Substitutions in a minibinder against ribose 5-phosphate isomerase B

The target was ribose 5-phosphate isomerase B, a sugar-phosphate isomerase, from an unclassified member of the Actinomycetota. The site consisted mostly of loops, combining the N-terminal segment, a stretch bearing lysine, methionine and tyrosine, and a pair of arginines near a glycine-containing loop.

Target sequence: MGSVNRLKIGIGSDHAGFCYKEEIKKWLAENGYDVKDYGVFDEKSLLDYKCVKDLAEGVSAKKMYRGIVICGTGVAVSIVANKVKWIRAAVCNDIYTAIKSRQHNDLNILALGSRVVGLGHALEIVQTWLNTGFEGGRHSQRNKYIASLED

Starting sequence of the 86-residue minibinder: DAALKAEVDAQEAALSAEMEAAIPKMEDPDDLKDVFKEFKKQVKKAKKQGDLKHAKNLFVKYKDKLTFLIAQNDDLKAKKKAERQQ

The predicted pose of the binder on its target:
């Protein structure tokens, strides 16, 4: 076991993403990540997306290094997360999108669709996304414009 | 090749210097010290394996972690200053 990564990962889902959230949380723990689970906490919950909003606020406040949110398609949780200032969330249901979301857009919340991507692929997406850095440079100027839309 | 190895060595030195310069400025440097140790370990492993492309990817990844920790530190300083002024 290598060095433990002490930067915290927030994880959250709706009911459709619950089982994937639990498996991803298990994988993160096995791979040395410090994880905070924002819910939901059973698959029969019909909650609104409050836990996703709370997770996004944690990332915005830099209490969490990154966030991972799951629903059926990833779309709804991505929308909810983006309502929080300074959040850059997107659906990444494939490896290429996950890579570019980090390199070009400094994505700080990854959204996944449990009905779109198989679990093995989702775990590879998570691993790839957490291990891809932001390239900066010209991409910083574009991210600055995106951030200005919240003003 | 030799040009790629020289580039990797230069990037490692530059990021190491950035991390070393940042550590004494941190309100709580423990997380950055841990990130720095991990960075040195991972780059050493990549160089030993001859995987210089992986080493370059590590520089981007660990620069991202450094940037996050500096921003977090700045927020903490601002929060503490605001609390003292109440």
């Amino acid at each position: 076991m290598g060095s433990v990564n002490r930067l915290k990962i927030g994880i959250g889902s709706d009911h459709a993403g619950f089982c994937y959230k639990e498996e991803i949380k298990k994988w993160l723990a096995e791979n040395g990540y410090d994880v905070k689970d924002y819910g939901v906490f059973d698959e029969k919950s019909l909650l609104d997306y409050k836990c996703v909003k709370d997770l996004a606020e944690g990332v915005s406040a830099k209490k969490m290094y990154r966030g991972i949110v799951i629903c059926g398609t990833g779309v709804a949780v991505s929308i909810v997360a983006n309502k929080v200032k300074w959040i850059r969330a997107a659906v990444c249901n494939d490896i290429y999108t996950a890579i570019k979301s980090r390199q070009h857009n400094d994505l700080n919340i990854l959204a996944l669709g449990s009905r779109v991507v198989g679990l093995g692929h989702a775990l590879e997406i998570v691993q790839t996304w957490l291990n891809t850095g932001f390239e900066g440079g010209r991409h910083s100027q574009r991210n600055k414009y995106i951030a200005s839309l919240e003003d | 090749d030799a040009a790629l190895k020289a580039e990797v060595d230069a990037q490692e030195a530059a990021l190491s210097a950035e991390m070393e310069a940042a550590i004494p400025k941190m309100e709580d440097p423990d997380d950055l010290k841990d990130v720095f140790k991990e960075f040195k370990k991972q780059v050493k492993k990549a160089k030993k394996q001859g995987d210089l492309k992986h080493a370059k990817n590590l520089f981007v990844k660990y620069k991202d972690k450094l940037t996050f920790l500096i921003a977090q530190n700045d927020d903490l300083k601002a929060k503490k200053k605001a609390e003292r002024q109440q």

All structures and binding effects described here were computed, not measured. The starting binder met the target mainly through its third helix, and each variant was built on and compared with the best design so far, called the baseline.

The first variant changed binder Phe68 to Leu, replacing a ring that lay against target Leu7, Lys62, Met64 and Tyr65. Predicted affinity decreased sharply, and the baseline stood. No reliable bound arrangement emerged. Leucine is hydrophobic too, so this patch may need the broad, flat shape of a ring.

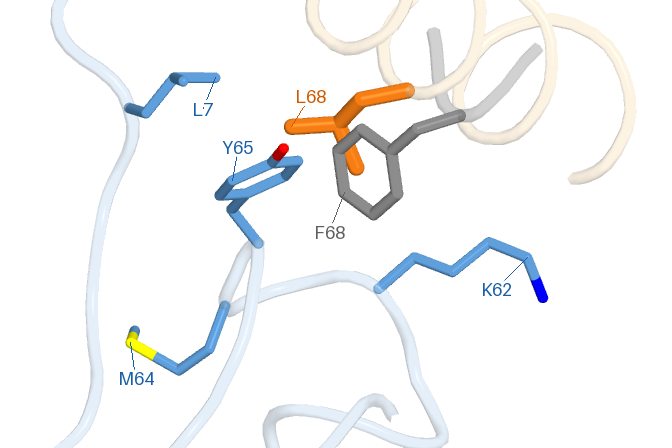
Binder Phe68 to Leu beside target Leu7, Lys62, Met64 and Tyr65, with the old side chain gray, the new one orange and target residues blue. The close-ups each come from a single predicted structure, whose polar contacts are dashed; the discussion ignores those that don't recur across predictions.

Next came binder Glu38 to Asp and Val60 to Ala. Glu38, on the second helix, had grazed target Ser3, while Val60, on the third, rested on target Gly133. Predicted affinity increased, and both substitutions entered the baseline. Asp38 lay against Ser3 and hydrogen-bonded to it, Ala60 still met Gly133, and binder Asp64 gained a hydrogen bond to the backbone of target Phe134. The smaller alanine may have let the helix settle closer, though neither substitution was tested alone.

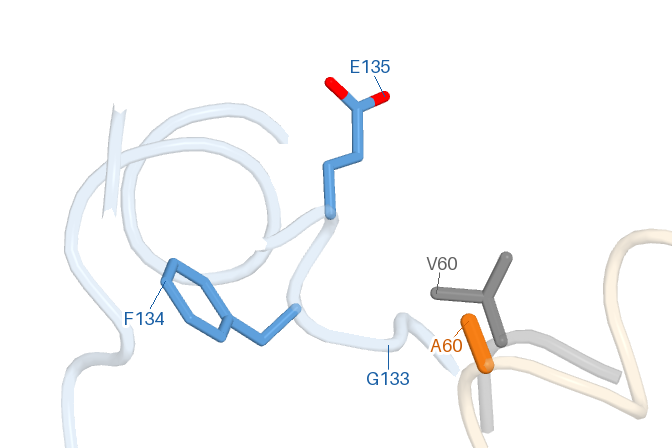
Binder Val60 to Ala beside target Gly133, Phe134 and Glu135.

Binder Asp64 to Glu was then paired with Lys65 to Leu. Besides its bond to Phe134, Asp64 formed salt bridges with target Arg66 and Arg102, touched Gly133 and sat near the target's like-charged Asp106. Lys65 leaned on target Leu7 and Tyr65. The pair was expected to hurt badly and was dropped. The binder could not be placed with confidence. Glutamate keeps the charge, so its extra length may have been at fault, but so may the loss of the lysine.

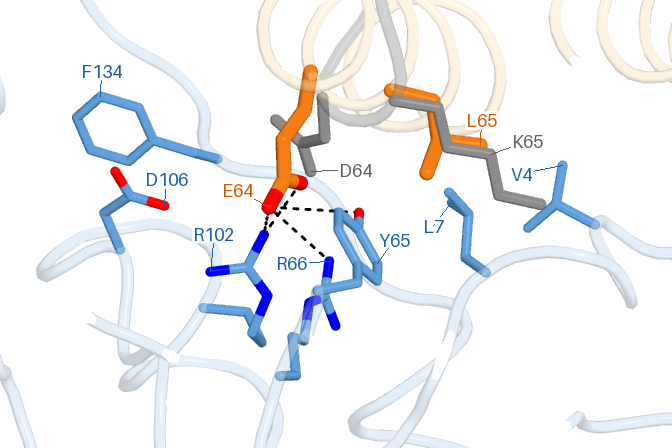
Binder Asp64 to Glu and Lys65 to Leu among target Leu7, Tyr65, Arg66, Arg102 and Asp106.

Another variant combined binder Asp64 to Leu, at the position bridging the two target arginines, with Ala71 to Gln, where the methyl group touched target Lys62. Predicted affinity decreased greatly, leaving the baseline unchanged. There was no trustworthy complex to inspect. Leucine cannot pair with arginine, which is a plausible cause, although the larger glutamine could have contributed.

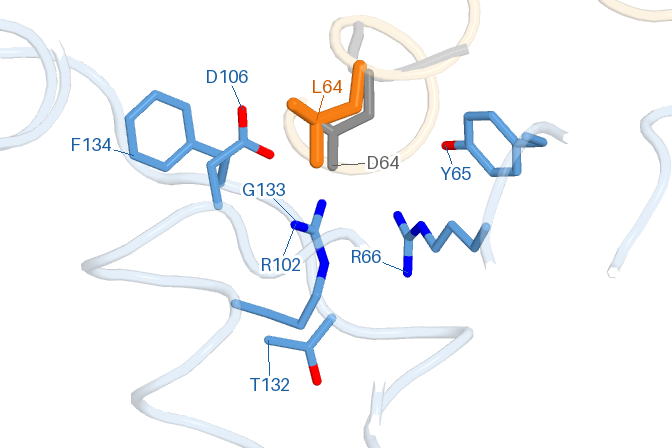
Binder Asp64 to Leu, overlaid on the baseline pose, near target Arg66, Arg102, Asp106 and Phe134.

Binder Lys65 to Leu returned, this time with Gln72 to Asp. Lys65 contacted target Leu7 and Tyr65, and Gln72 lay along target Lys62 and hydrogen-bonded to its backbone. The result was a large decrease in predicted affinity, and neither substitution was kept. Leu65 retained both neighbours, whereas Asp72 left Lys62 for a salt bridge with target Arg6. An aspartate side chain cannot donate a hydrogen bond as an amide can, so the new ion pair may have been a poor trade. The leucine's share remained unknown.

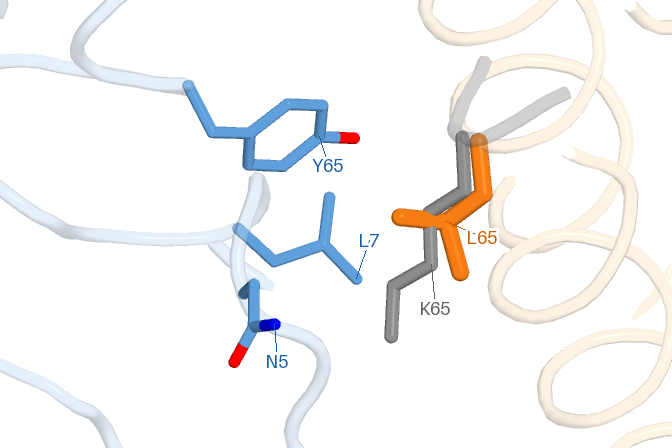
Binder Lys65 to Leu beside target Asn5, Leu7 and Tyr65.

The next pair was binder Asp31 to Thr and Lys61 to Arg. In the baseline, Asp31 on the second helix formed a salt bridge with target Arg6, and Lys61 touched and hydrogen-bonded to target Asn131. Together they were expected to help, and both were carried forward. Thr31 only brushed target Leu7, while Arg61 made the same kinds of contact as the lysine had. With a salt bridge lost and little visibly gained, the contacts did not explain the improvement.

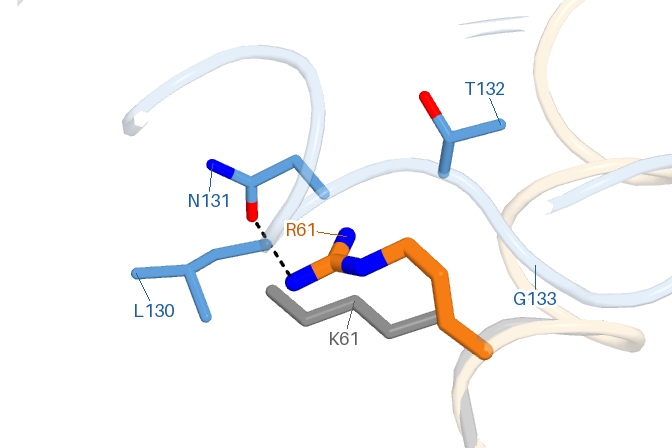
Binder Lys61 to Arg beside target Leu130, Asn131, Thr132 and Gly133.

Binder Arg61 to Tyr then replaced that new hydrogen-bonding partner of target Asn131. Predicted affinity was about the same, so arginine stayed. Tyr61 rested on Asn131 without the hydrogen bond, and binder Lys65 regained a contact with target Tyr65 that had lapsed in the baseline. Either the bond was worth little or the changed packing made up for it.

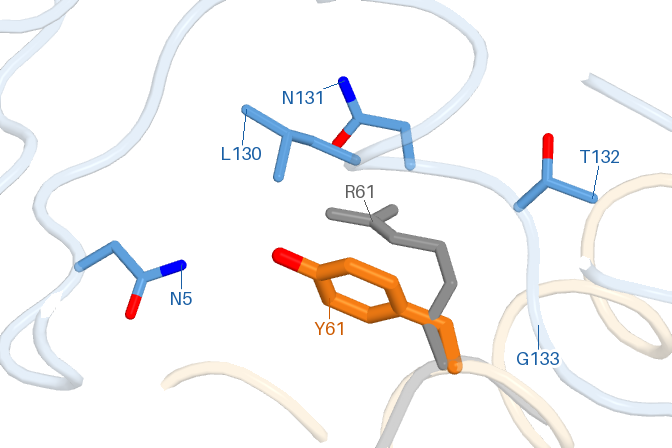
Binder Arg61 to Tyr near target Asn5, Leu130, Asn131 and Thr132.

Binder Asp64 to Thr was made alone, at the residue linking target Arg66, Arg102 and the Phe134 backbone. Predicted affinity decreased, and aspartate was retained. Thr64 preserved the backbone hydrogen bond but lost both salt bridges. This suggested that attraction to the two arginines outweighed any repulsion from target Asp106.

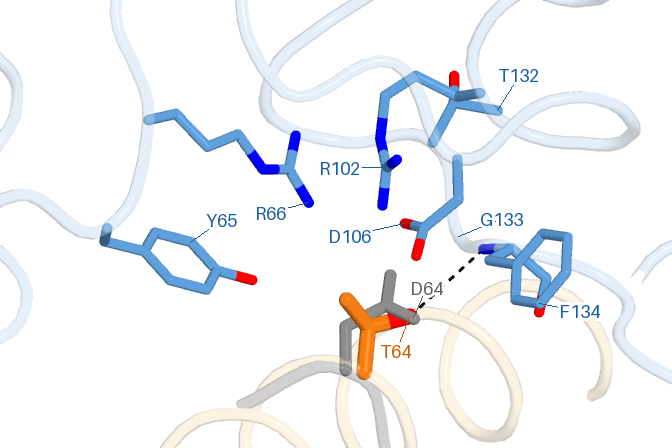
Binder Asp64 to Thr among target Arg66, Arg102, Asp106 and Phe134.

The following variant introduced binder Lys37 to Trp and Asp64 to Trp. Lys37 had no consistent contact with the target, while Asp64 held the arginine pair. These substitutions were expected to hurt severely and were set aside. Modelling gave no dependable binding mode, plausibly because a bulky, neutral indole suited neither the space nor the charge around binder position 64. The effect at position 37 could not be separated.

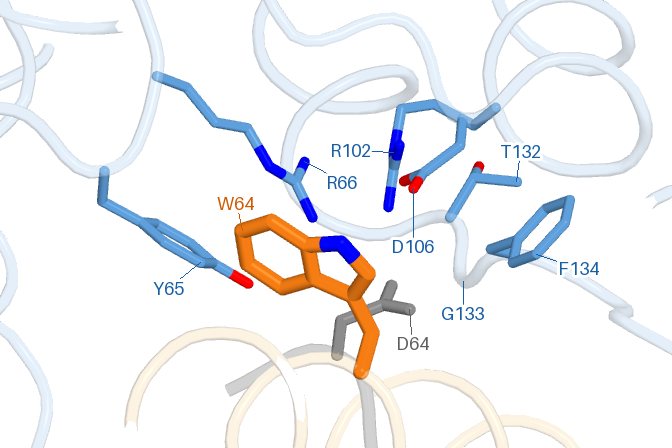
Binder Asp64 to Trp, overlaid on the baseline pose, near target Tyr65, Arg66, Arg102 and Phe134.

On the second helix, binder Asp34 to Trp replaced a side chain that formed a salt bridge with target Arg6. Predicted affinity hardly moved, and the baseline kept Asp34. The tryptophan lay against target Val4 instead. A hydrophobic contact apparently could stand in for this ion pair, a reminder that salt bridges are not all equally hard to replace.

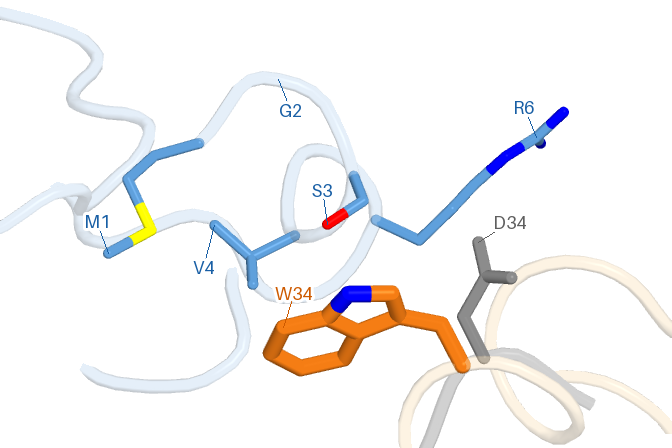
Binder Asp34 to Trp beside target Met1, Ser3, Val4 and Arg6.

Binder Asp38 to Met came with Ala71 to Tyr. By this stage Asp38 only skimmed target Val4, and Ala71 still touched target Lys62. A decrease in predicted affinity followed, so the pair was not adopted. Met38 made a glancing contact with target Met1, and Tyr71 stayed on Lys62. The added bulk seemed to find little new to hold, though the contacts did not reveal which substitution was costly.

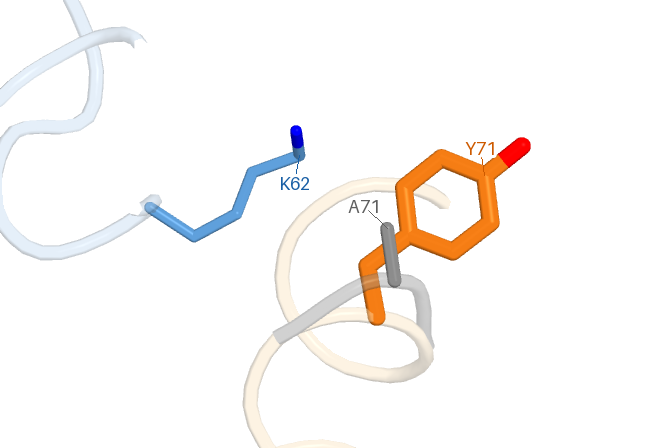
Binder Ala71 to Tyr beside target Lys62.

Binder Phe68 to Met and Ala71 to Glu altered neighbouring turns of the third helix. Both old residues touched target Lys62, and the ring also covered target Leu7, Met64 and Tyr65. Predicted affinity decreased steeply, and the baseline held. No convincing complex was obtained, even though glutamate might in principle pair with the lysine. As with leucine earlier, an aliphatic chain probably could not replace the ring.

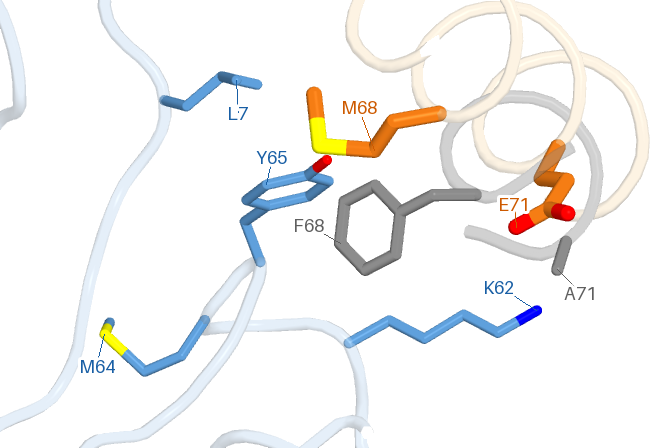
Binder Phe68 to Met and Ala71 to Glu against target Leu7, Lys62, Met64 and Tyr65.

Binder Thr31 to Ile and Asp64 to Ile followed. Thr31 had only its light touch on target Leu7, whereas Asp64 engaged the target's arginine pair and Phe134 backbone. The combination was expected to hurt greatly and was discarded. The binder's placement was uncertain. Losing the carboxylate was the likelier cause, given the result for threonine at position 64, but position 31 could not be excluded.

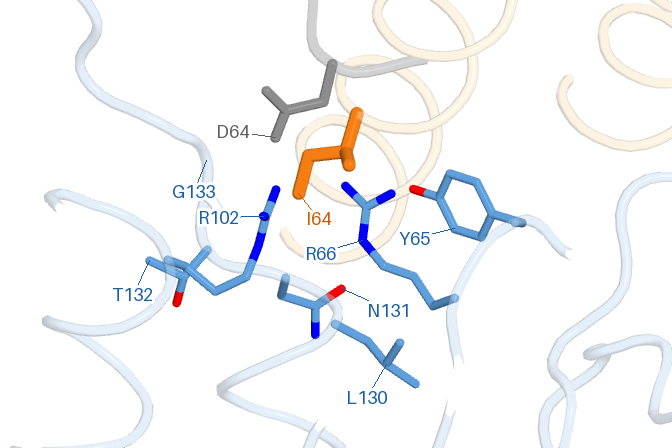
Binder Asp64 to Ile near target Tyr65, Arg66, Arg102 and Gly133.

Farther along the third helix, binder Asp75 to Asn removed the charge from a residue that lay against target Lys62 in a salt bridge. Predicted affinity increased, making this the new baseline. Asn75 hydrogen-bonded to the backbone of target Ala61. Elsewhere, binder Asp28 gained packing and a salt bridge with target Arg6, and binder Thr31 bonded to the backbone of target Val4. The amide can donate to a backbone carbonyl, which may have seated the binder better along the whole site.

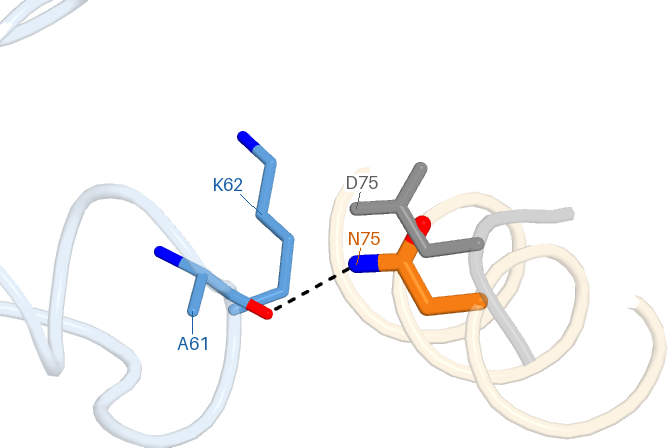
Binder Asp75 to Asn beside target Ala61 and Lys62.

Binder Leu58 to His was combined with Lys65 to Gln. Leu58 had no stable target contact, and Lys65 now rested on target Leu7 alone. This variant was expected to hurt and was not kept. His58 also lacked a stable contact, and Gln65 touched target Leu7 and Tyr65, but the newly gained contacts of binder Asp28 and Thr31 disappeared. A small shift in the binder's fold or seating may have outweighed the local packing.

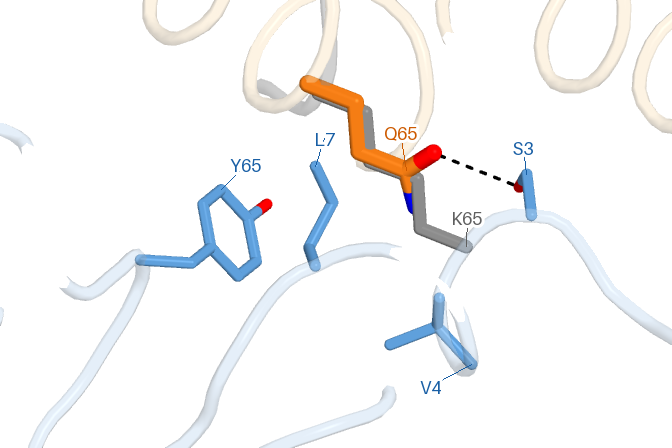
Binder Lys65 to Gln near target Ser3, Val4, Leu7 and Tyr65.

Binder Asp64 to Met and Phe68 to Asp changed both the partner of the target arginines and the ring over target Leu7, Lys62, Met64 and Tyr65. Predicted affinity decreased by a wide margin, and the baseline remained. No bound position could be assigned reliably. The chemistry was probably mismatched twice, with a nonpolar chain facing positive charges and a carboxylate facing a largely hydrophobic patch.

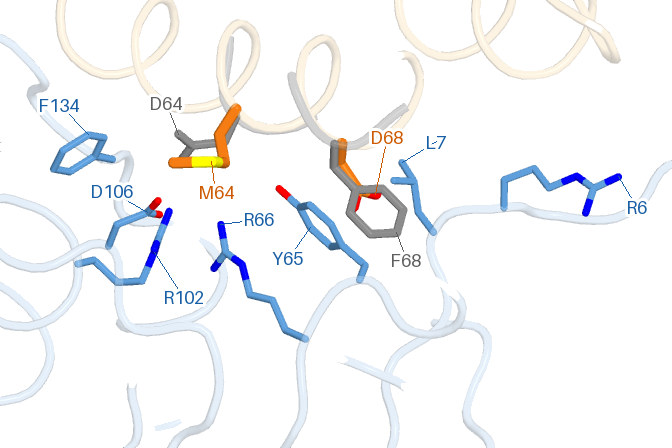
Binder Asp64 to Met and Phe68 to Asp, overlaid on the baseline pose, near target Leu7, Tyr65, Arg66 and Arg102.

Binder Leu58 to His was also tried with Arg61 to Phe. Leu58 lacked a steady target partner, while Arg61 touched and hydrogen-bonded to target Asn131. Predicted affinity decreased, and both substitutions were left out. His58 again found no partner, and Phe61 met target Met1 and Asn131 without the hydrogen bond. Binder Asp34 regained a salt bridge with target Arg6, but the recent Asp28 and Thr31 contacts were lost. Since both His58 variants shared that loss, and tyrosine had been tolerated at position 61, suspicion fell on the histidine, though it was never tested alone.

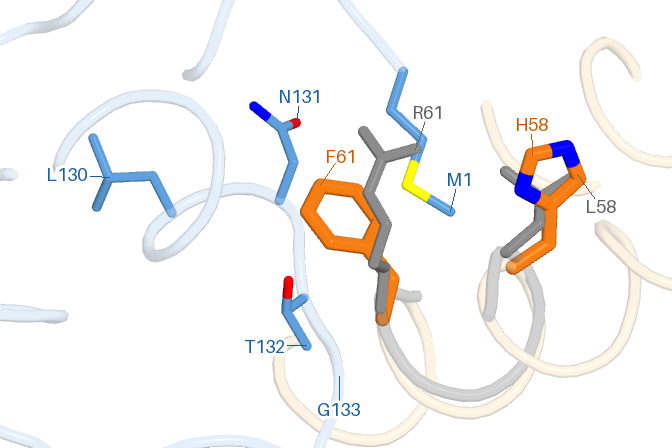
Binder Arg61 to Phe and Leu58 to His near target Met1, Leu130, Asn131 and Gly133.

The best design was therefore the Asn75 variant, carrying binder Asp31 to Thr, Glu38 to Asp, Val60 to Ala, Lys61 to Arg and Asp75 to Asn. Its predicted affinity was far higher than that of the starting design, and its interface was modelled with confidence.

Final sequence: DAALKAEVDAQEAALSAEMEAAIPKMEDPDTLKDVFKDFKKQVKKAKKQGDLKHAKNLFARYKDKLTFLIAQNDNLKAKKKAERQQ

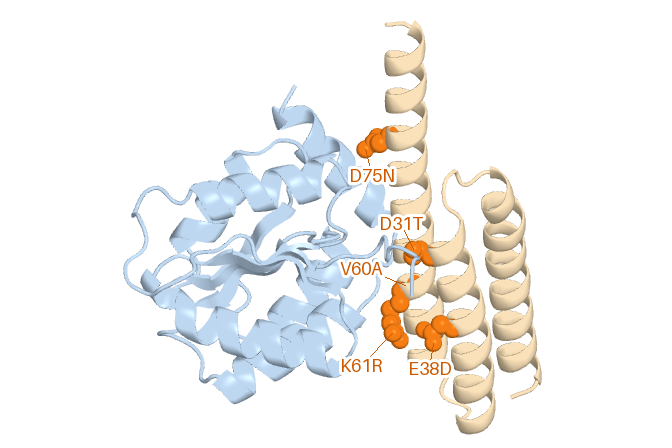
The whole final complex, with the target pale blue, the binder pale orange and side chains that differ from the start as orange spheres.

Overall, the predictions favored a helix with two anchors. One was aspartate at binder position 64, meeting target Arg66, Arg102 and the Phe134 backbone. The other was phenylalanine at binder position 68, covering target Leu7, Lys62, Met64 and Tyr65. Every variant that altered either was expected to hurt, including a single substitution at each.

Around those anchors, the predictions favored amides that could reach the target backbone, most clearly binder Asn75 and probably Gln72. With less certainty, because the evidence came from paired substitutions, they favored small residues at binder positions 60 and 71, threonine at 31, leucine at 58 and lysine at 65. Binder positions 34 and 61 each accepted an aromatic side chain without predicted gain. The changes to avoid were removing the charge that faced the target's arginine pair and replacing the ring on its hydrophobic patch with a nonaromatic side chain. A salt bridge elsewhere was no guarantee of higher predicted affinity.